Researcher: What surface does this nanobody cover on its target, a RelE/ParE family toxin from a Flavobacterium type II toxin-antitoxin system?

The target sequence is: MDVFWSGNAQVNYLEVIEQIFEKWNLDIVLRFENQVKELIEKISQYNYICPSSKIVNLHRCIINEHTSLIYKLDGNIINVIDIIFNQSNHKF

The starting binder is: EVQLVESGGGLVQPGGSLRLSCTASGMVSVNTRMGWYRQAPGNQRELAATILGYGLKTYADSVKGRFTISRDKNTVYLQMNSLKPEDTAVYYCHLLRVKSRGSTVDYWGQGTQVTVSS

Backbone model:
Amino acid sequence: MDVFWSGNAQVNYLEVIEQIFEKWNLDIVLRFENQVKELIEKISQYNYICPSSKIVNLHRCIINEHTSLIYKLDGNIINVIDIIFNQSNHKF
Amino acid sequence: EVQLVESGGGLVQPGGSLRLSCTASGMVSVNTRMGWYRQAPGNQRELAATILGYGLKTYADSVKGRFTISRDKNTVYLQMNSLKPEDTAVYYCHLLRVKSRGSTVDYWGQGTQVTVSS
Repeated sequence: MDVFWSGNAQVNYLEVIEQIFEKWNLDIVLRFENQVKELIEKISQYNYICPSSKIVNLHRCIINEHTSLIYKLDGNIINVIDIIFNQSNHKF
Repeated sequence: EVQLVESGGGLVQPGGSLRLSCTASGMVSVNTRMGWYRQAPGNQRELAATILGYGLKTYADSVKGRFTISRDKNTVYLQMNSLKPEDTAVYYCHLLRVKSRGSTVDYWGQGTQVTVSS
């Protein structure tokens, strides 16, 4: 399947890695990025591997104890909609 | 202010390889997307490859399997293998940085010519 990142998802991803870098270091950023990459590969294999979010047709995947990835499926495309912190006041 | 300096372009035969590099001078943070766009004569500038942060890579379909993007701190590389005449273009380094409140700013390099010809 093809993977598409919305502009909002790209911005939020970059904001997340900035916060990780500020709190920890570059090694933790690289680990997070690898976790995201591996998760997308799993979604490509098992499109509904992650449960639905509170918003219809959006799925929420736990990346790690701190963050989640939000996606939807549009035909052969995985649309990454957002990257969020689990403890934030998010709507998912 | 960020400045982007590309290098590594040149003339190569079909089937050959080139490695482009682009170094961002000035303060560059982890919250950036870097990449390569290309523009052939008479065409619009198009994406060749991007790297989001340090690890999330995207390629145009026309270059998948032949080009590899990588990044080390403020330097982004494009390894171009199995080059075709259709890859002839000016290659521009691009950096997108997130500013406060989700706004963005982008920067472009001057471009480096890649010519694939017999």

Modeller: It covers a largely helical surface, spanning target Gln10 to Phe21 and Leu26 to Lys37, plus Trp5 on a strand. All three binder CDR loops make contact. Numbering runs sequentially along each chain, without an antibody scheme. Every structure and binding outcome here is computed, and none has been measured. Each mutation is made in the template, the best design so far, and judged against it.

Researcher: Does changing binder Gly53 to Leu, in CDR2, strengthen binding?

Modeller: No, predicted binding gets far weaker. The glycine lies just within reach of target Tyr13, Leu14, Ile17 and Glu33. With leucine, the binder cannot be placed reliably, which suggests there is little room for a side chain here.

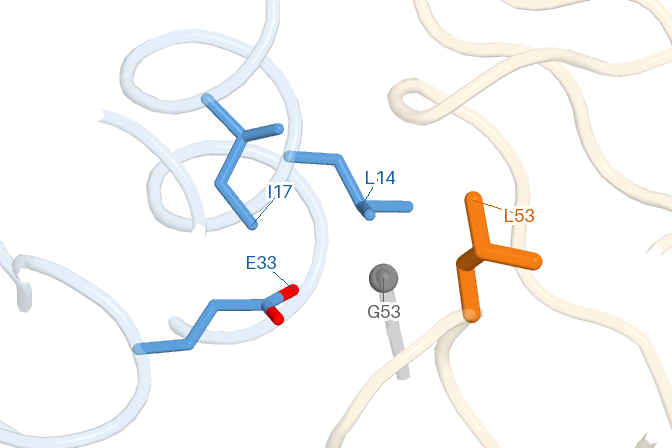
Binder Gly53 to Leu, with the old residue gray, the new one orange, and target Leu14, Ile17 and Glu33 blue. Each close-up shows one of several predicted models, with close polar atoms joined by dashes; some don't hold up in repeat predictions, and the text doesn't count them.

Researcher: Is binding preserved, improved or reduced following Asn31 to Ser in CDR1?

Modeller: Preserved, in the prediction. Asparagine rests against target Leu14 and Glu18 and hydrogen bonds to Glu18. Serine, also small and polar, does the same and adds target Ile17, while binder Val30 loses Ile17 and binder Val98 loses target Val11. The template keeps asparagine.

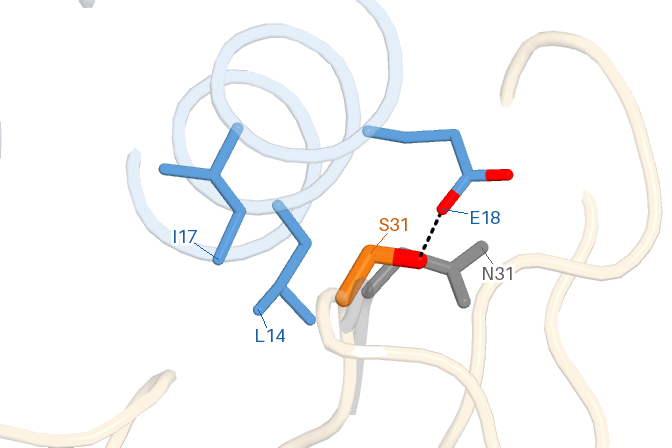
Binder Asn31 to Ser beside target Leu14, Ile17 and Glu18.

Researcher: Is it true that Val30 to Ile in CDR1 would leave binding unaffected?

Modeller: Yes, modelled binding is essentially unaffected. Isoleucine keeps valine's contacts with target Ile17, Glu18 and Phe21 and reaches Val29, so this mostly nonpolar patch seems to accept either. Binder Lys64 also gains a salt bridge to target Asp2, but the mutation is not kept.

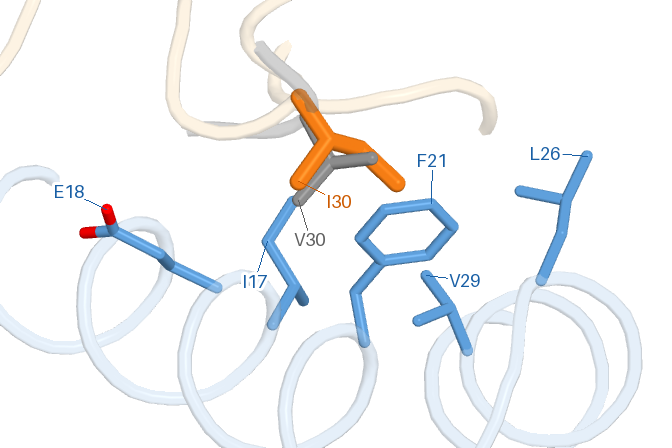
Binder Val30 to Ile among target Ile17, Glu18, Phe21, Leu26 and Val29.

Researcher: Give a verdict on Leu52 to Pro in CDR2: tighter, looser or the same?

Modeller: Far looser, as computed. Leucine nestles against target Trp5, Gln10, Tyr13 and Leu14, whereas the proline design has no dependable bound arrangement. Proline probably lacks the reach to cover this patch, and its ring may also distort the loop.

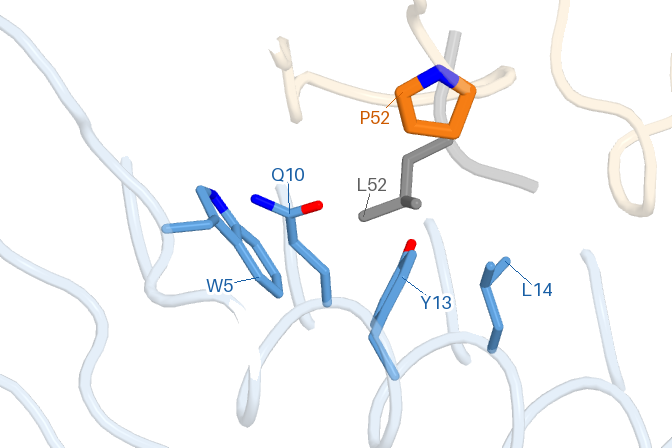
Binder Leu52 to Pro with target Trp5, Gln10, Tyr13 and Leu14.

Researcher: Does Arg33 to Leu in CDR1 make binding stronger?

Modeller: No, predicted binding stays about the same. Arginine's hydrogen bond to target Gln10 goes, and leucine only grazes Gln10 and Leu14. Binder Leu56 gains target Val36, while target Asp2 forms a salt bridge with binder Lys64 but sits near the like charge of binder Asp61. The hydrogen bond looks dispensable, though the template retains arginine.

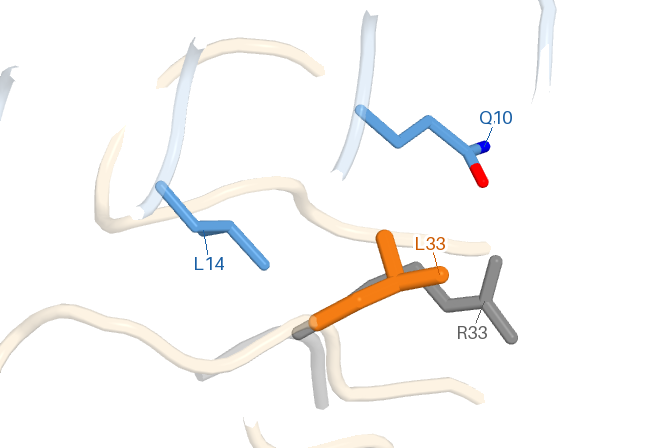
Binder Arg33 to Leu near target Gln10 and Leu14.

Researcher: After Gly53 to Ser in CDR2, is binding preserved, improved or reduced?

Modeller: It is predicted to be greatly reduced. Serine adds a hydrogen bond to target Glu33, but binder Leu52 loses target Trp5 and binder Leu56 loses target Lys37. Even a small side chain seems to unsettle this loop, perhaps because it needs glycine's compactness or backbone freedom.

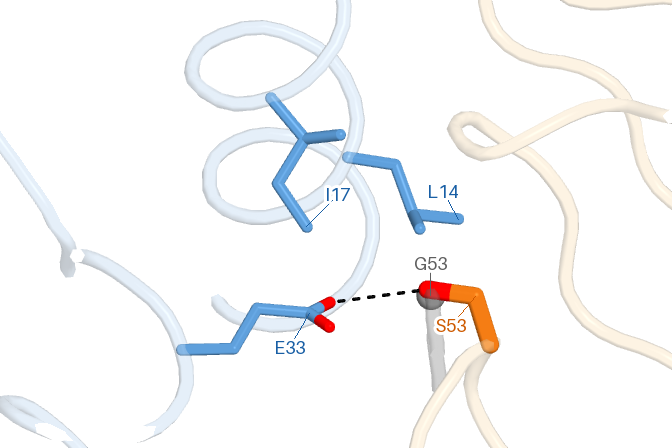
Binder Gly53 to Ser with target Leu14, Ile17 and Glu33.

Researcher: Would Leu52 to Val in CDR2 leave binding unaffected?

Modeller: No, binding would be expected to drop. Valine holds target Tyr13 and Leu14 but gives up Trp5 and Gln10, and binder Leu56 loses target Lys37. Being hydrophobic is apparently not enough without leucine's length.

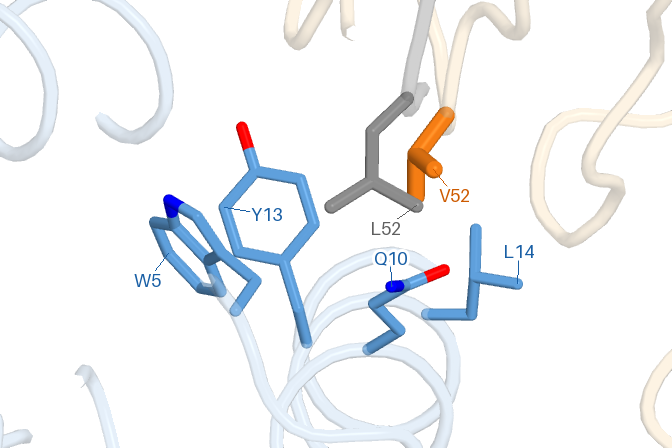
Binder Leu52 to Val beside target Trp5, Gln10, Tyr13 and Leu14.

Researcher: What is the verdict on Asn31 to Leu in CDR1: tighter, looser or the same?

Modeller: Much looser, by prediction. Asparagine offers a polar amide to target Glu18, and with leucine no trustworthy complex emerges. Since serine is tolerated, a bulkier, greasy group may be a poor neighbour for that carboxylate.

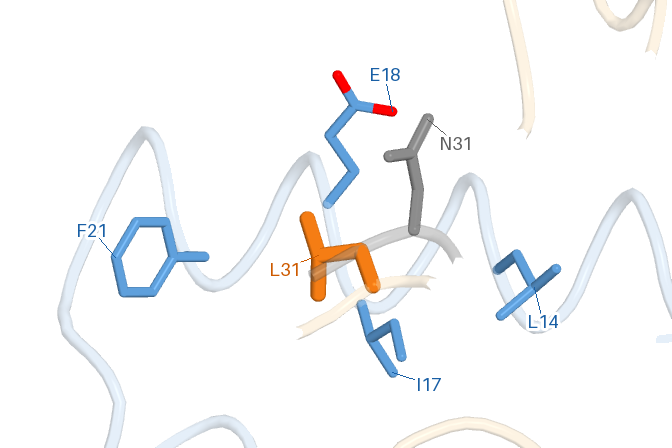
Binder Asn31 to Leu with target Leu14, Ile17, Glu18 and Phe21.

Researcher: Does Gly102 to Ser in CDR3 strengthen binding?

Modeller: No, modelled binding gets weaker. The glycine backbone hydrogen bonds to target Glu15, while serine makes no lasting contact. Binder Arg101 gains a hydrogen bond to target Asn12 and a salt bridge to Glu15, but binder Asn31 and Tyr54 lose target Leu14 and Leu26, respectively. The loop may rearrange at a cost to the wider fit.

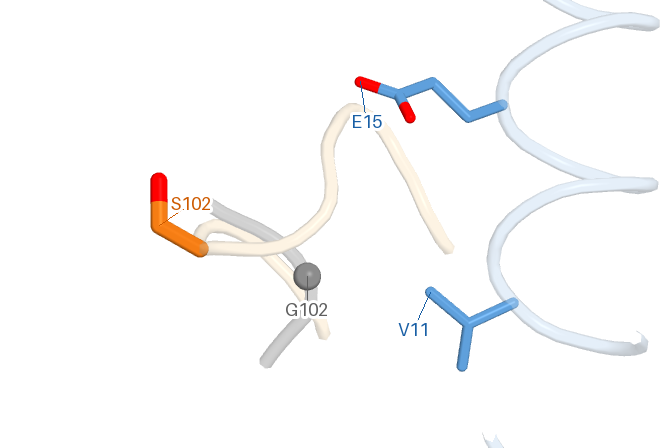
Binder Gly102 to Ser near target Val11 and Glu15.

Researcher: Is binding preserved, improved or reduced with Tyr54 to Arg in CDR2?

Modeller: Sharply reduced, in the prediction. Tyrosine lies against target Leu26 and Leu30, and its backbone hydrogen bonds to Glu33. The arginine design's placement is uncertain, and a flexible, charged chain plausibly covers those leucines poorly.

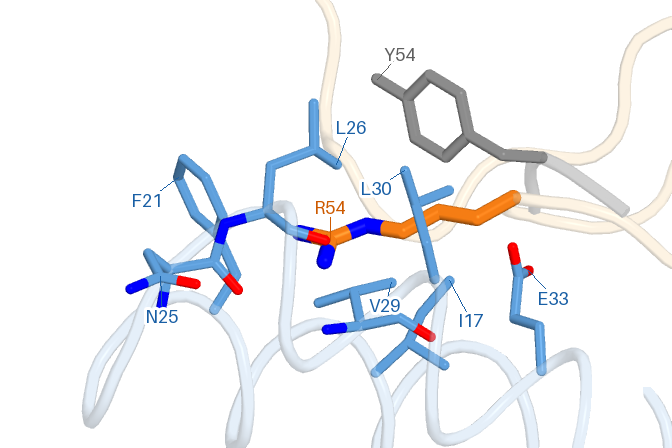
Binder Tyr54 to Arg, laid onto the earlier design's pose, with target residues including Leu26, Leu30 and Glu33.

Researcher: Is it true that binder Tyr54 to Asn would make no difference?

Modeller: No, computed binding would drop steeply. This design also finds no convincing position on the target. Asparagine is probably too short and polar to replace the ring against target Leu26 and Leu30.

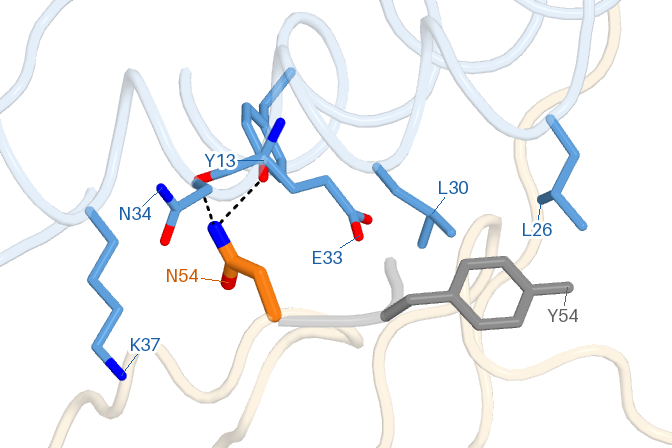
Binder Tyr54 to Asn with target residues including Leu26, Leu30 and Glu33.

Researcher: Tighter, looser or the same for Thr104 to Asp in CDR3?

Modeller: Looser, as modelled. Either residue only brushes target Val11, but binder Val98 and Gly102 lose their hold on target Glu15, and binder Leu56 loses target Lys37. The effect seems indirect, perhaps through a shift in CDR3.

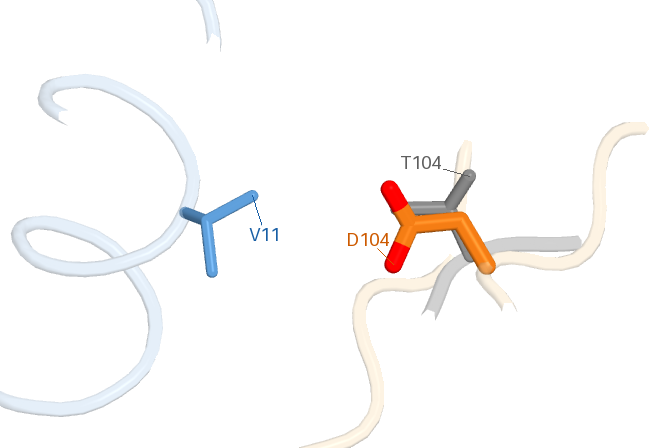
Binder Thr104 to Asp beside target Val11.

Researcher: Does Tyr54 to Trp in CDR2 strengthen binding?

Modeller: No, predicted binding weakens, though less than with arginine or asparagine. Tryptophan keeps the contacts with target Leu26 and Leu30 and the backbone bond to Glu33. An aromatic ring seems a partial substitute, but the contacts do not explain the shortfall.

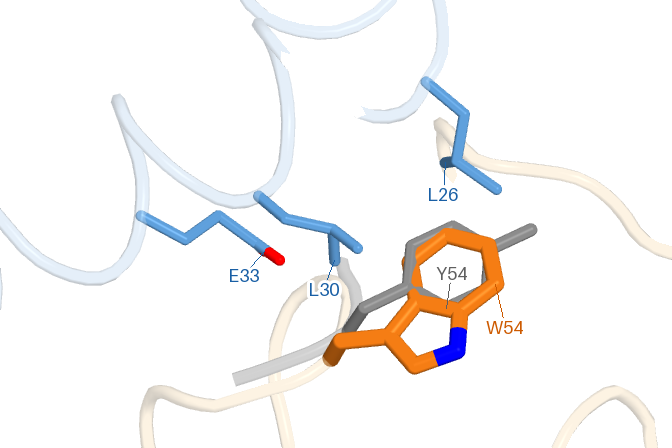
Binder Tyr54 to Trp with target Leu26, Leu30 and Glu33.

Researcher: Following binder Tyr54 to Ile, is binding preserved, improved or reduced?

Modeller: Heavily reduced, as computed. Isoleucine leaves the target leucines for Trp5, Tyr13, Glu33 and Lys37, and the backbone bond disappears. Binder Val30, Asn31 and Leu52 lose target Ile17, Leu14 and Trp5, respectively, although Asn31 picks up Ile17 and binder Ser100 hydrogen bonds to target Glu22. Without the ring, the binder appears to settle differently.

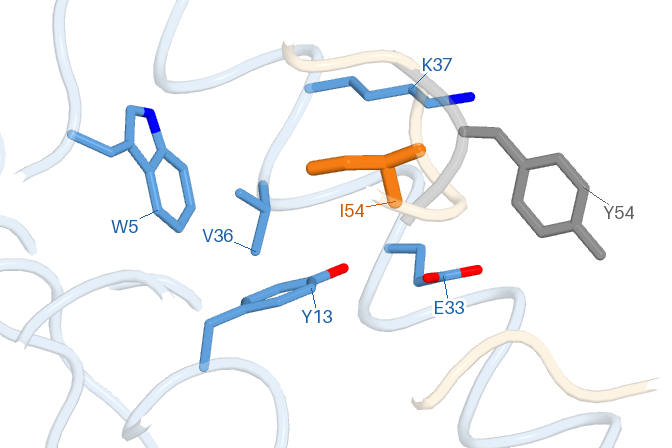
Binder Tyr54 to Ile, with the old binder laid onto the new pose, near target Trp5, Tyr13, Glu33, Val36 and Lys37.

Researcher: Would binding be unaffected by Thr104 to Ser in CDR3?

Modeller: No, it is expected to drop. Serine keeps the hydroxyl but lacks the methyl, and the faint contact with target Val11 fades. That hardly explains the result, though threonine's branched shape may help support the loop.

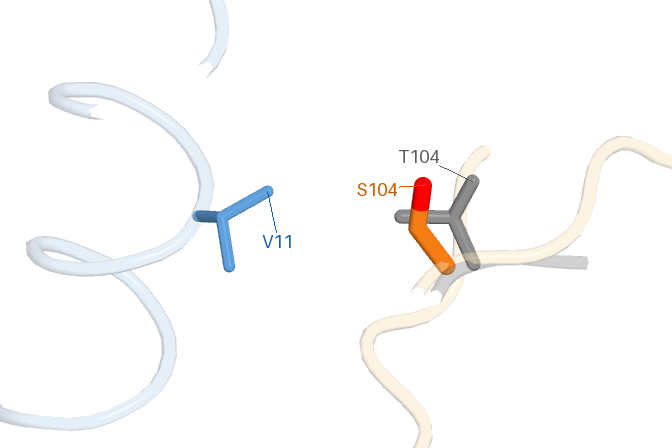
Binder Thr104 to Ser near target Val11.

Researcher: Give a verdict on Leu56 to Phe in CDR2: tighter, looser or the same?

Modeller: Tighter, by prediction. Phenylalanine keeps leucine's contacts with target Trp5, Tyr13 and Lys37 and adds Glu33 and Val36. The larger ring probably fills this aromatic-lined patch better, and the gain comes even though binder Asn31 loses its hydrogen bond to target Glu18. This design becomes the template.

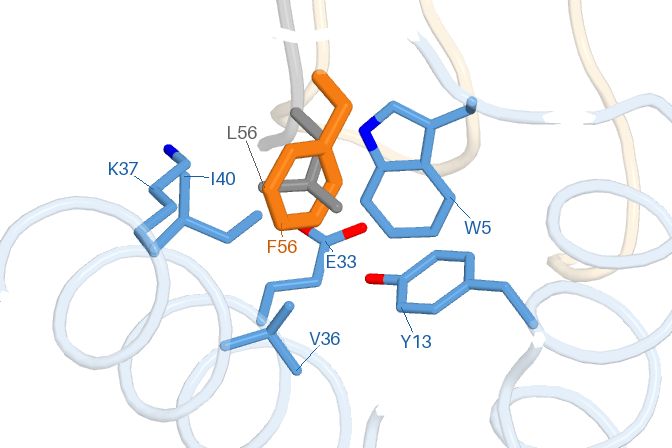
Binder Leu56 to Phe among target Trp5, Tyr13, Glu33, Val36, Lys37 and Ile40.

Researcher: On that template, does Asn31 to Phe in CDR1 strengthen binding?

Modeller: No, modelled binding gets much weaker. Asparagine still touches target Leu14 and Glu18 in the template, but phenylalanine leaves the binder without a credible docking position. As with leucine, a large nonpolar side chain seems unsuited to this spot.

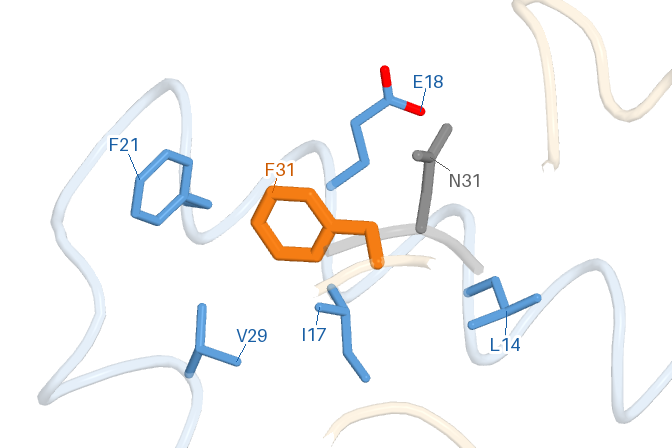
Binder Asn31 to Phe with target Leu14, Ile17, Glu18, Phe21 and Val29.

Researcher: Is binding preserved, improved or reduced following Thr104 to Gln in CDR3?

Modeller: Greatly reduced, in the prediction. Glutamine, like threonine, only skims target Val11. Binder Asn31 regains its bond to target Glu18, and the backbone of binder Arg101 bonds to target Glu15. However, binder Tyr54 loses target Leu26, and binder Gly55 loses its backbone bond to target Glu33. This again suggests a structural role for threonine.

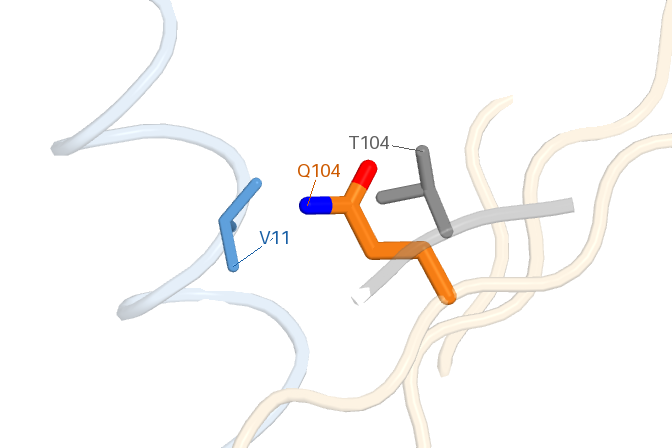
Binder Thr104 to Gln beside target Val11.

Researcher: Is it true that Gly55 to Val in CDR2 would leave binding unaffected?

Modeller: No, predicted binding would rise. Glycine's backbone hydrogen bond to target Glu33 gives way to valine resting against Glu33 and Lys37, presumably along their carbon stems. Binder Phe56 trades target Glu33 for Ile40. The added nonpolar contact seems to outweigh the lost bond, and this design becomes the template.

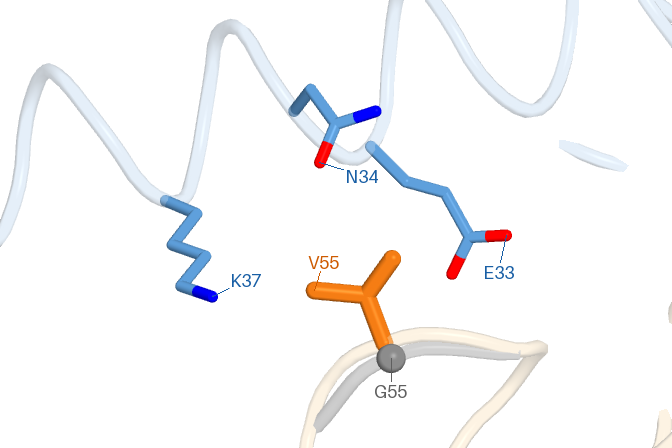
Binder Gly55 to Val with target Glu33, Asn34 and Lys37.

Researcher: Which design is best overall?

Modeller: The one carrying Leu56 to Phe and Gly55 to Val. It is predicted to bind far better than the starting binder, and its interface is modelled with confidence.

Its sequence is: EVQLVESGGGLVQPGGSLRLSCTASGMVSVNTRMGWYRQAPGNQRELAATILGYVFKTYADSVKGRFTISRDKNTVYLQMNSLKPEDTAVYYCHLLRVKSRGSTVDYWGQGTQVTVSS

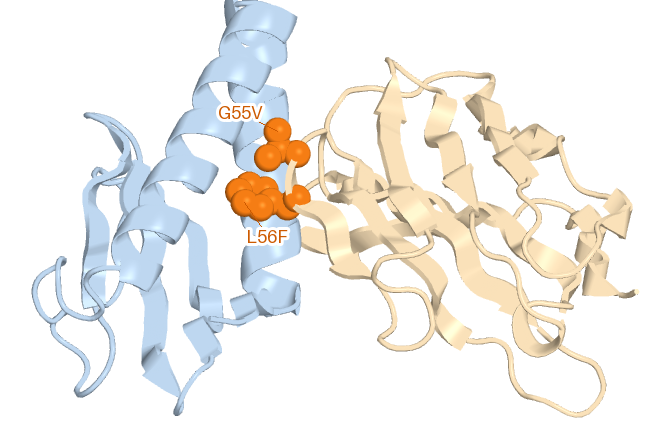
The whole final complex, with the target pale blue, the binder pale orange, and the side chains of binder Val55 and Phe56 as orange spheres.

Researcher: What does this target want from a binder?

Modeller: The predictions favor close hydrophobic coverage by CDR2. Binder Leu52 needs its length to span target Trp5, Gln10, Tyr13 and Leu14, and binder Tyr54 covers target Leu26 and Leu30 in a way no tested replacement equals. Binder Val55 lies against target Glu33 and Lys37, while binder Phe56 sets a ring among target Trp5, Tyr13, Val36, Lys37 and Ile40.

In CDR1, they favor valine or isoleucine at position 30, against target Ile17 and Phe21, and a small polar residue at 31, beside target Glu18, which hydrogen bonds to binder Ser29 in the final design. Binder position 33 tolerates arginine or leucine. In CDR3, Val98 covers target Val11, Leu14 and Glu15, and binder Gly102 offers its backbone to that glutamate.

They disfavor side chains at binder positions 53 and 102, a shorter residue at 52, loss of the ring at 54, greasy bulk at 31, and replacing Thr104, despite its slight contact. A new hydrogen bond is a poor guide by itself here, since several designs gain one, lose packing elsewhere and are predicted to bind more weakly.